The target was a ribosomal subunit interface protein from a Patescibacteria bacterium.

Target sequence: MNIYFQTKSVEINQREKNFMAHRLYLFNTFFSWDTNAYIDIERTRPSHHGDDLYYVSIKIDDPQNQYFTEEYQENIRKAFDQAYRDMFRVVRSHRNKSRNLARRAGAKIKKLLKKRR

Starting antibody Fv, with its heavy chain (HC) and light chain (LC) each numbered sequentially: VH: DVQLQESGPSLVKPSQTLSLTCSVTGDSITSGFWSWIRKFPGNRLEYMGYVNEFGDTVYNPSLKSRISITRDTSKNQYYLDLNSVTTEDTATYYCANEFFDYWGQGTLVTVSA VL: DIVLTQSPATLSVTPGNSVSLSCRASQSVKQFLHWYQQKSHESPRLLIKYADELESGIPSRFRGRGRGTRFRLSINSVETEDFGMYFCQQSKNPLSTFGGGTKLEIK

This is the structural model for those sequences.
């Protein structure tokens, strides 16, 4: 698995990248060497003097399937942890049920994408 | 603080199943990954496998289908079963958390007739 | 499997001197190499994570460096409490592997 980071309005240090990459390497038992993973991180601001929210998305792109999860939380670590847990659940669900479980995961991913504004 | 503690028999006969318990306090085993590691005489460490927060497991292929890792989330415990043991399974067994920053004290299991 | 080879197997040192321990991987593990200390009758203790990141509570005389296939753990001015076993561990694969260890002993 090859892991790529993109950031918008936020900087992440090597310690944070190492942690996130380490978590994603736990997926190496499910995916081939040719799999790419993309982690997008953005600092956002509510319009009315609220605390900053942090957006994290995880996209896993293998030759057969594409998986996508995203979260908004009060800090990057919480957003990543939740997006990671959602990703594991989606991948597990796809493996454990009929080969058509990708349709349910896709519908969940679409629903999460609609939270972006 | 997270604390882990191994428990189980210190002596097991060949061909039997080695069964160990890891009791966890200070964190929930429904979060993260929980591992079993063993140290052989001569100081060689072997990673045996883990159970994740959803109950899925990953095992060292060298243990083939002899290994089973399970959990009881109501007791905050996870378990190791190693089937068909031989004297070569004599080792100190450790449980550890996802990033190996917390380890149990270890328990020596001797496999002897 | 990713094989980790540690050298030397044993290192004798007088307290106050500095030492360096080697770990070599059979293939690249990038920065996903960690160092542990284990004293007699104790559990392993994490010292360095991700090749060079000092774990909280570990004295600054411990330093890690390396990337890819070649890694070193340095102990500047060895203290009496530093004697014991040192292991490297890779986490690039989910089924981690450990090196054979280096015994640090008093000269």
């Amino acid at each position: 698995m090859n892991i790529y980071f993109q950031t918008k309005s936020v900087e992440i240090n090597q310690r944070e990248k190492n942690f996130m990459a380490h978590r994603l390497y736990l997926f190496n038992t499910f995916f081939s060497w040719d799999t790419n993973a993309y982690i997008d991180i953005e600092r956002t601001r509510p319009s009315h003097h609220g605390d900053d929210l942090y957006y994290v998305s995880i996209k896993i792109d293998d030759p057969q399937n594409q998986y996508f999860t995203e979260e908004y939380q009060e800090n990057i670590r919480k957003a990543f942890d939740q997006a990671y847990r959602d990703m594991f659940r989606v991948v597990r669900s796809h493996r454990n049920k009929s080969r058509n479980l990708a349709r349910r995961a896709g519908a969940k991913i679409k629903k999460l994408l609609k939270k972006r504004r | 603080d997270v604390q882990l503690q191994e428990s189980g028999p210190s002596l097991v006969k060949p061909s039997q199943t080695l069964s160990l318990t890891c009791s966890v306090t200070g964190d929930s085993i429904t979060s993260g990954f929980w591992s079993w590691i063993r140290k052989f005489p001569g100081n060689r460490l072997e990673y045996m496998g883990y159970v994740n927060e959803f109950g899925d497991t990953v095992y060292n292929p060298s243990l083939k289908s002899r290994i089973s890792i399970t959990r009881d989330t109501s007791k905050n415990q996870y378990y190791l079963d190693l089937n068909s043991v031989t004297t070569e399974d004599t080792a100190t067994y450790y449980c550890a958390n996802e990033f190996f920053d917390y380890w149990g004290q270890g328990t020596l299991v001797t496999v002897s007739a | 499997d990713i094989v980790l080879t540690q050298s030397p197997a044993t290192l004798s040192v007088t307290p106050g001197n500095s030492v360096s321990l080697s770990c070599r991987a059979s293939q690249s593990v990038k920065q996903f190499l960690h160092w542990y200390q284990q004293k007699s009758h104790e559990s392993p203790r994490l010292l360095i994570k991700y090749a060079d990141e000092l774990e909280s509570g570990i004295p600054s005389r411990f330093r890690g460096r390396g990337r890819g296939t070649r890694f070193r753990l340095s102990i500047n001015s060895v203290e009496t409490e530093d004697f014991g076993m040192y292991f490297c561990q890779q986490s690039k694969n989910p089924l981690s592997t450990f090196g054979g260890g280096t015994k640090l002993e008093i000269k």

All structures and binding outcomes here were computed, and none was measured.

The first trial combined HC E53Y with LC K92V and was predicted to improve binding. In CDR-H2, the glutamate had formed salt bridges with target R23 and R85. The tyrosine gave those up and lay against Y84, R85 and F88, an aromatic neighborhood that plausibly suited a ring. In CDR-L3, valine kept the lysine's packing on target Y25 and its backbone hydrogen bond to N28. Neither edit could be credited alone, and both entered the running best.

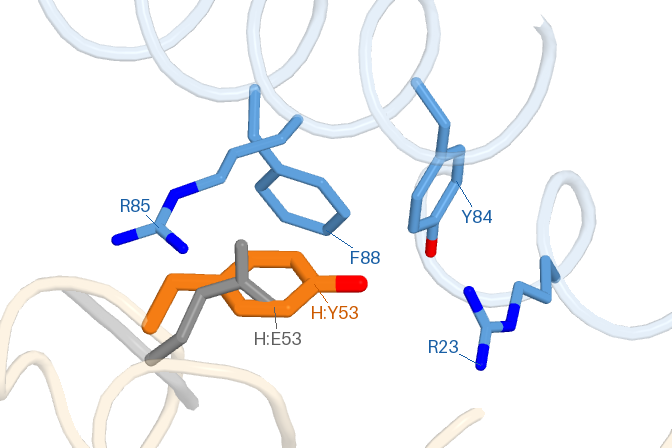
HC E53Y beside target R23, Y84, R85 and F88, with the old side chain gray, the new one orange and the target's residues blue. Each close-up shows one of several predicted models, with close polar atoms joined by dashes; the description keeps to bonds found in a majority of the models.

Next came HC S31R and LC Y50S, which were predicted to impair binding. HC S31 had only grazed target R85, and arginine found no lasting partner. LC Y50, in CDR-L2, had rested on target N18 and H22 and hydrogen-bonded to the histidine. Serine reached only N18, so losing H22 was a likely cost.

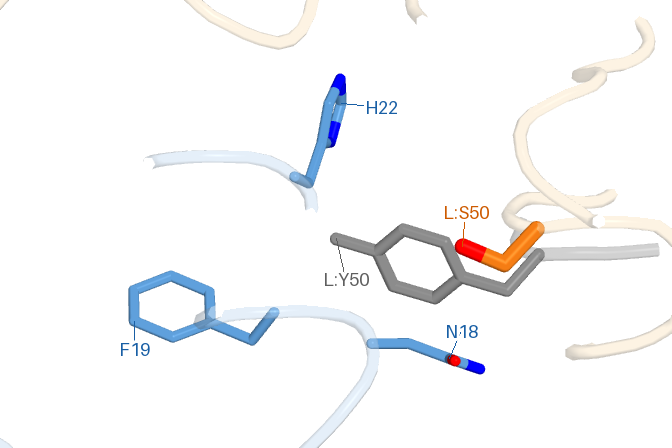
LC Y50S with target N18, F19 and H22.

The third trial paired HC Y53E with LC P94T, and the prediction was for impaired binding. Glutamate regained the salt bridge to target R85 but lost the ring's packing, and neighboring HC F33 came off F88. In CDR-L3, threonine kept the proline's contacts with target L26 and T29 but not N28. In this combination, the lost packing may have outweighed the restored charge pair.

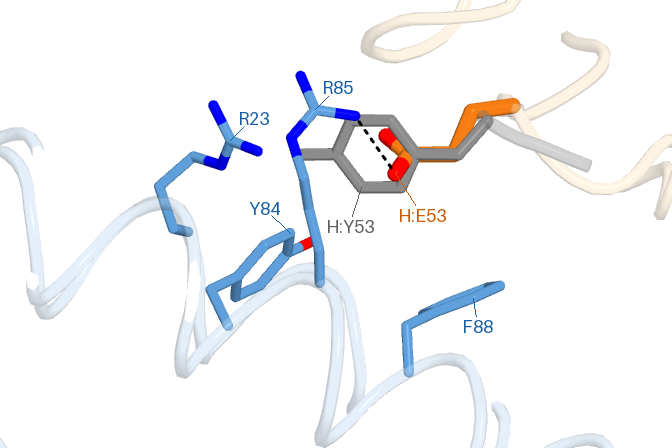
HC Y53E with target R23, Y84, R85 and F88.

With HC F33W and LC Y50K, binding was predicted to be greatly impaired. HC F33, in CDR-H1, had sat against target L26 and F88, while LC Y50 had held N18 and H22. No reliable complex emerged, so the new contacts were unknown. Tryptophan may have been too bulky, and lysine offered no ring for the histidine.

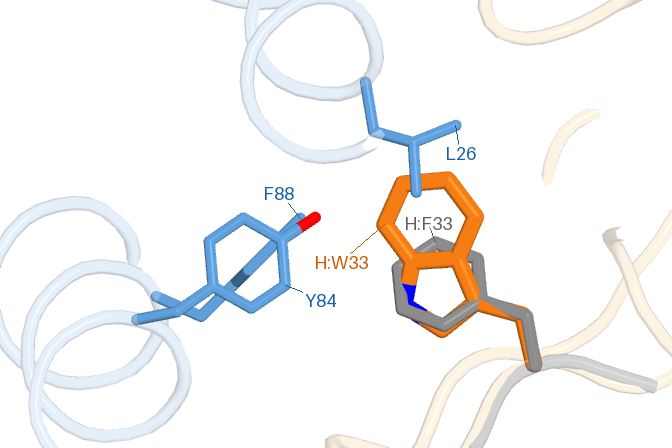
HC F33W, laid onto the earlier design's pose, with target L26, Y84 and F88.

LC F32V and LC Y50E together were predicted to impair binding severely, and the antibody could not be placed with confidence. LC F32, in CDR-L1, had covered target N18, A21, H22 and Y25 along one helix. These edits removed both light-chain rings around H22, and probably much of the surface that fitted that helix.

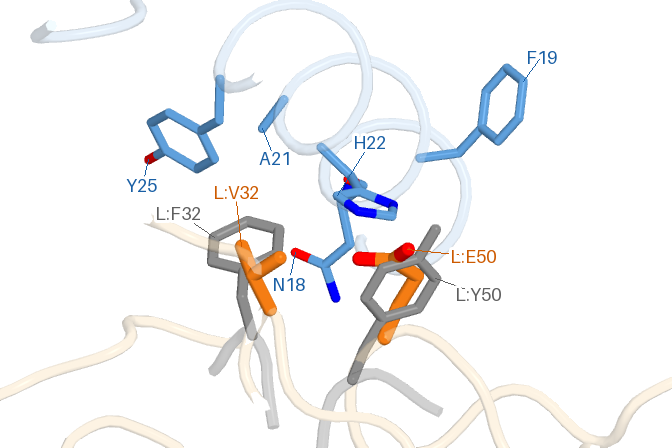
LC F32V and LC Y50E with target N18, F19, A21, H22 and Y25.

The sixth trial, HC V58F with LC P94T, was predicted to improve binding. The CDR-H2 valine had made no stable contact, and phenylalanine merely brushed target T29. LC T94 kept the packing on L26 and T29 and hydrogen-bonded to the target backbone at Y25, L26, N28 and T29, as well as to the N28 and T29 side chains. HC Y50 also gained a hydrogen bond to the L26 backbone.

Threonine has a hydroxyl and a backbone NH, both of which proline lacks. Yet the same edit had formed no such network in the third trial, so its value apparently depended on its surroundings. Both edits joined the running best.

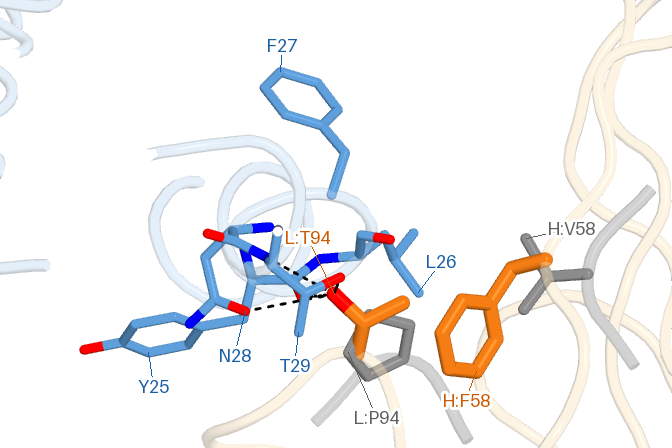
LC P94T and HC V58F with target Y25, L26, F27, N28 and T29.

LC F32V then returned alongside LC T94P, a pairing predicted to impair binding. Valine still touched target H22 and Y25 but no longer reached N18 or A21. Proline kept the packing on L26 and T29 without the threonine's hydrogen bonds, and HC Y50 lost its bond to L26. Either the smaller footprint or the missing polar network could have been responsible.

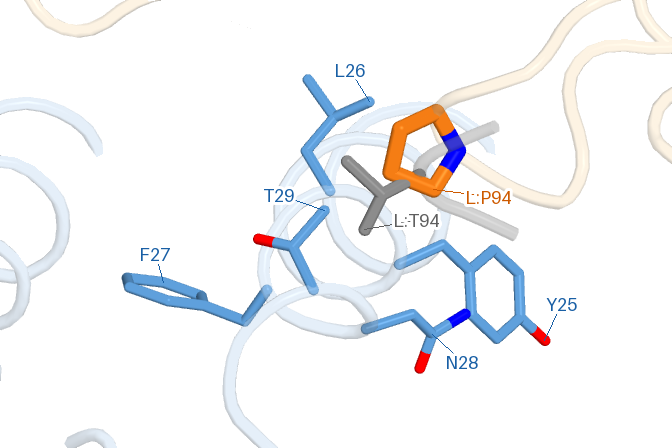
LC T94P with target Y25, L26, F27, N28 and T29.

For HC F54L with LC E53D, predicted binding was essentially unchanged. Leucine in CDR-H2 packed against target F88 and R89 as phenylalanine had, and aspartate in CDR-L2 preserved the salt bridge to R15. Hydrophobic character at one site and negative charge at the other seemed sufficient, but the running best stayed as it was.

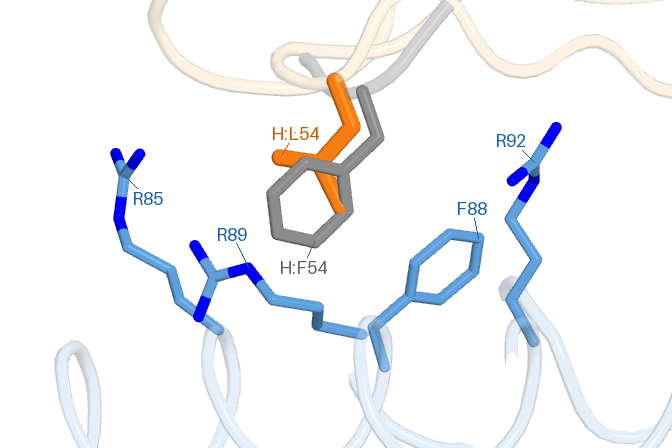
HC F54L with target R85, F88, R89 and R92.

The ninth trial introduced HC F33L and HC F58L and was predicted to impair binding sharply. HC F33 had by now spanned target L26, Y84 and F88, whereas leucine reached only L26. HC Y50 also lost its hydrogen bond. At HC 58, either side chain only skimmed target T29, which made HC 33 the likelier source of the trouble.

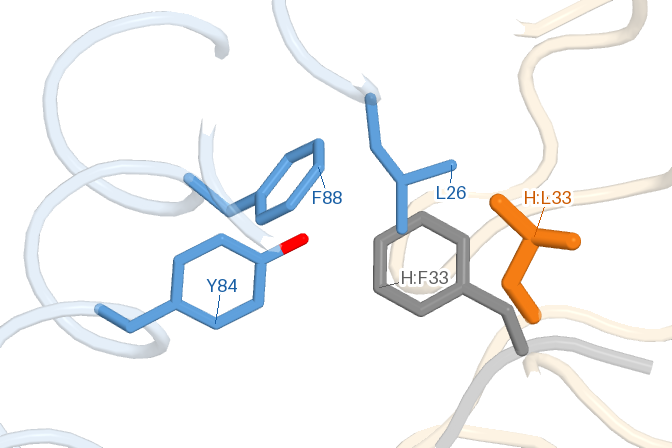
HC F33L with target L26, Y84 and F88.

HC Y53D and LC F32D were predicted to impair binding greatly, leaving no trustworthy structure. HC Y53 had leaned on target R85, and LC F32 on N18, A21, H22 and Y25. An acid near an arginine was chemically reasonable, but burying a short carboxylate where LC F32 had lain would probably have been costly.

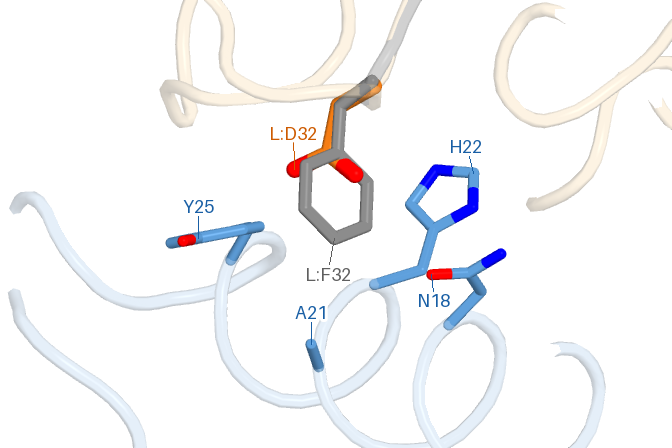
LC F32D, laid onto the earlier design's pose, with target N18, A21, H22 and Y25.

A large predicted impairment followed HC D56Q and HC E98M. In CDR-H2, the aspartate had touched target F88 and formed a salt bridge with R92. In CDR-H3, the glutamate had paired with R23 and touched L26. The variant had no dependable pose, perhaps because both acids had been neutralized opposite an arginine-rich surface.

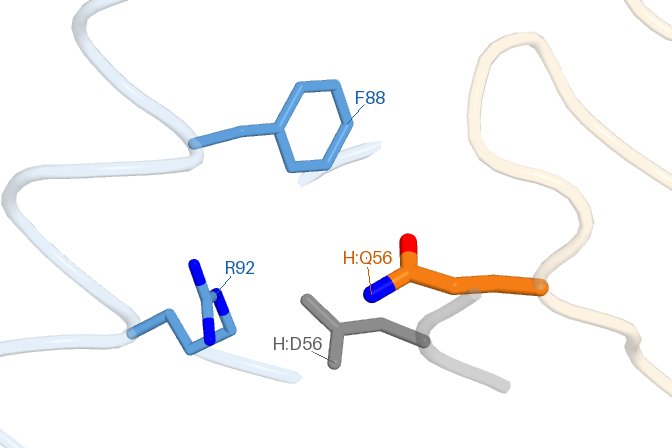
HC D56Q with target F88 and R92.

The twelfth trial, HC Y50F with LC F32R, was predicted to impair binding severely and gave no convincing complex. Phenylalanine lacked the hydroxyl with which HC Y50, in CDR-H2, could bond to the backbone of target L26. Arginine put a flexible, charged side chain where a flat ring had covered the helix around H22. Their separate costs remained unknown.

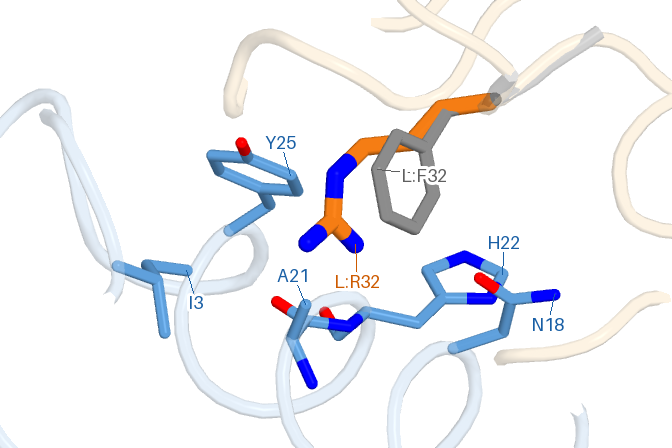
LC F32R, laid onto the earlier design's pose, with target I3, N18, A21, H22 and Y25.

HC N52Y together with HC Y53E was predicted to improve binding. Tyrosine at HC 52 packed on target F88, as asparagine had. HC Y53 had by this stage rested only on R85, and glutamate kept that packing while adding a salt bridge. HC T57 gained a backbone hydrogen bond to R92, although HC F54 left F88.

Compared with the third trial, the glutamate had less packing to replace and a new ring next door, which may explain the different outcome. The pair was carried into the running best.

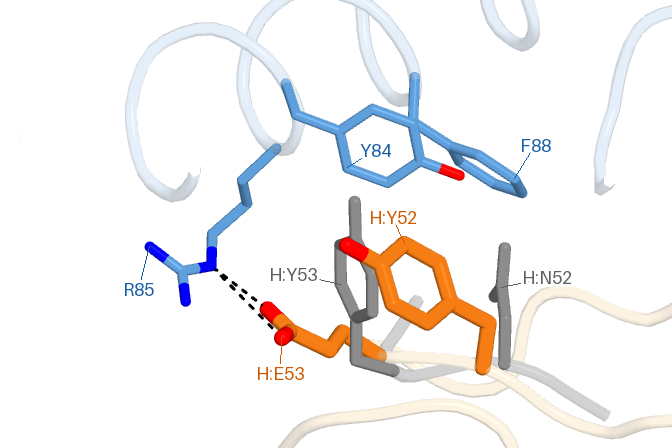
HC Y53E and HC N52Y with target Y84, R85 and F88.

Making HC E98W and LC Q31R was predicted to impair binding greatly. Tryptophan lay against target H22 and L26 but gave up the glutamate's salt bridge to R23. In CDR-L1, arginine lost the glutamine's hydrogen bond to N18 and only brushed Q14 and N18. Hydrophobic bulk seemed a poor substitute for the charge pair, though either edit could have contributed.

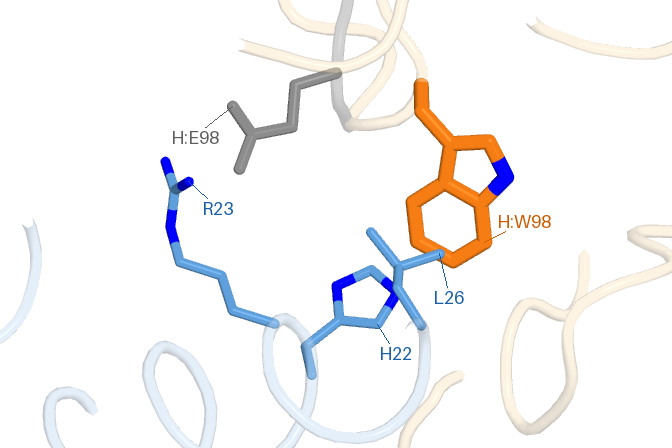
HC E98W with target H22, R23 and L26.

The fifteenth trial made HC Y50L and LC Y50A, and predicted binding was heavily impaired. Leucine kept neither the hydrogen bond nor the packing that HC Y50 had made with target L26. Alanine touched N18 but left H22, as serine had earlier. LC T94 also lost its bonds to the Y25 backbone, suggesting that the disturbance had spread.

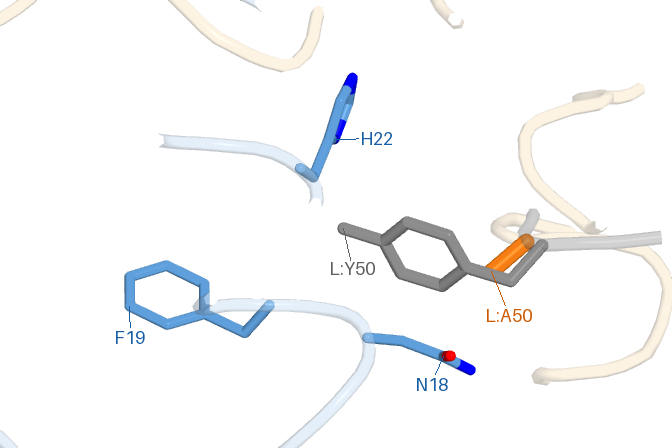
LC Y50A with target N18, F19 and H22.

LC H34I with LC Y50V was predicted to impair binding strongly. The CDR-L1 histidine had made only marginal contact with target H22, whereas LC Y50 had both packed against it and hydrogen-bonded to it. No credible pose was found, but valine could supply neither the tyrosine's reach nor its hydroxyl.

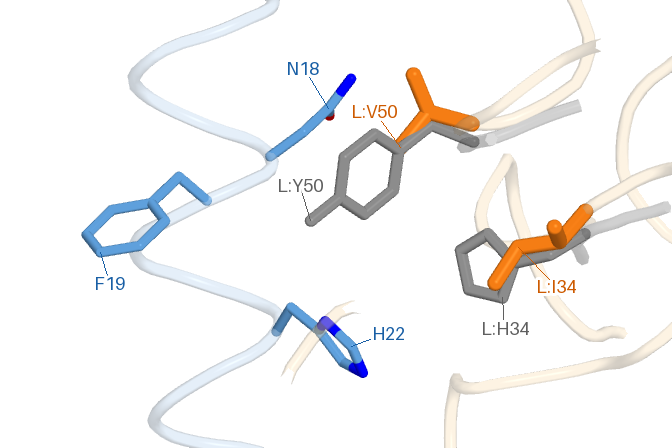
LC Y50V and LC H34I with target N18, F19 and H22.

The overall best came from the thirteenth trial. It carried HC N52Y, HC V58F, LC K92V and LC P94T, with HC 53 back at its original glutamate. It had a confidently modelled interface and was predicted to bind far better than the start.

Final sequence: VH: DVQLQESGPSLVKPSQTLSLTCSVTGDSITSGFWSWIRKFPGNRLEYMGYVYEFGDTFYNPSLKSRISITRDTSKNQYYLDLNSVTTEDTATYYCANEFFDYWGQGTLVTVSA VL: DIVLTQSPATLSVTPGNSVSLSCRASQSVKQFLHWYQQKSHESPRLLIKYADELESGIPSRFRGRGRGTRFRLSINSVETEDFGMYFCQQSVNTLSTFGGGTKLEIK

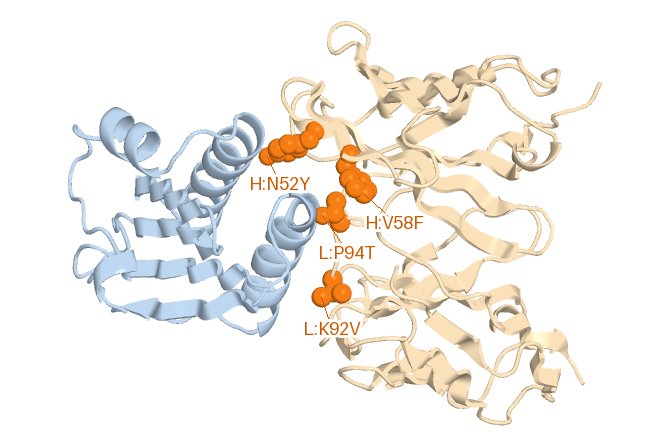
The whole final complex, with the target pale blue, the binder pale orange and the side chains that differ from the start as orange spheres.

Because edits always came in pairs, the preferences at single positions remained inferences. The predictions favored aromatic rings against the target's helices: LC F32 and LC Y50 around H22, and HC F33 across L26, Y84 and F88. HC Y52 added a ring at F88, and HC F99, never edited, covered F19, H22 and R23. At the target backbone from Y25 to T29, the predictions favored hydroxyl-bearing side chains, namely HC Y50 and, with suitable neighbors, LC T94.

Opposite the arginines, the favored design placed acids: HC E98 at target R23, LC E53 at R15 and HC E53 at R85, where tyrosine also served in some settings. Leucine at HC 54 and aspartate at LC 53 were tolerated together. The predictions argued against shrinking or charging the rings around target H22, resizing HC F33, removing the hydroxyl of HC Y50, or neutralizing HC E98 and HC D56 together.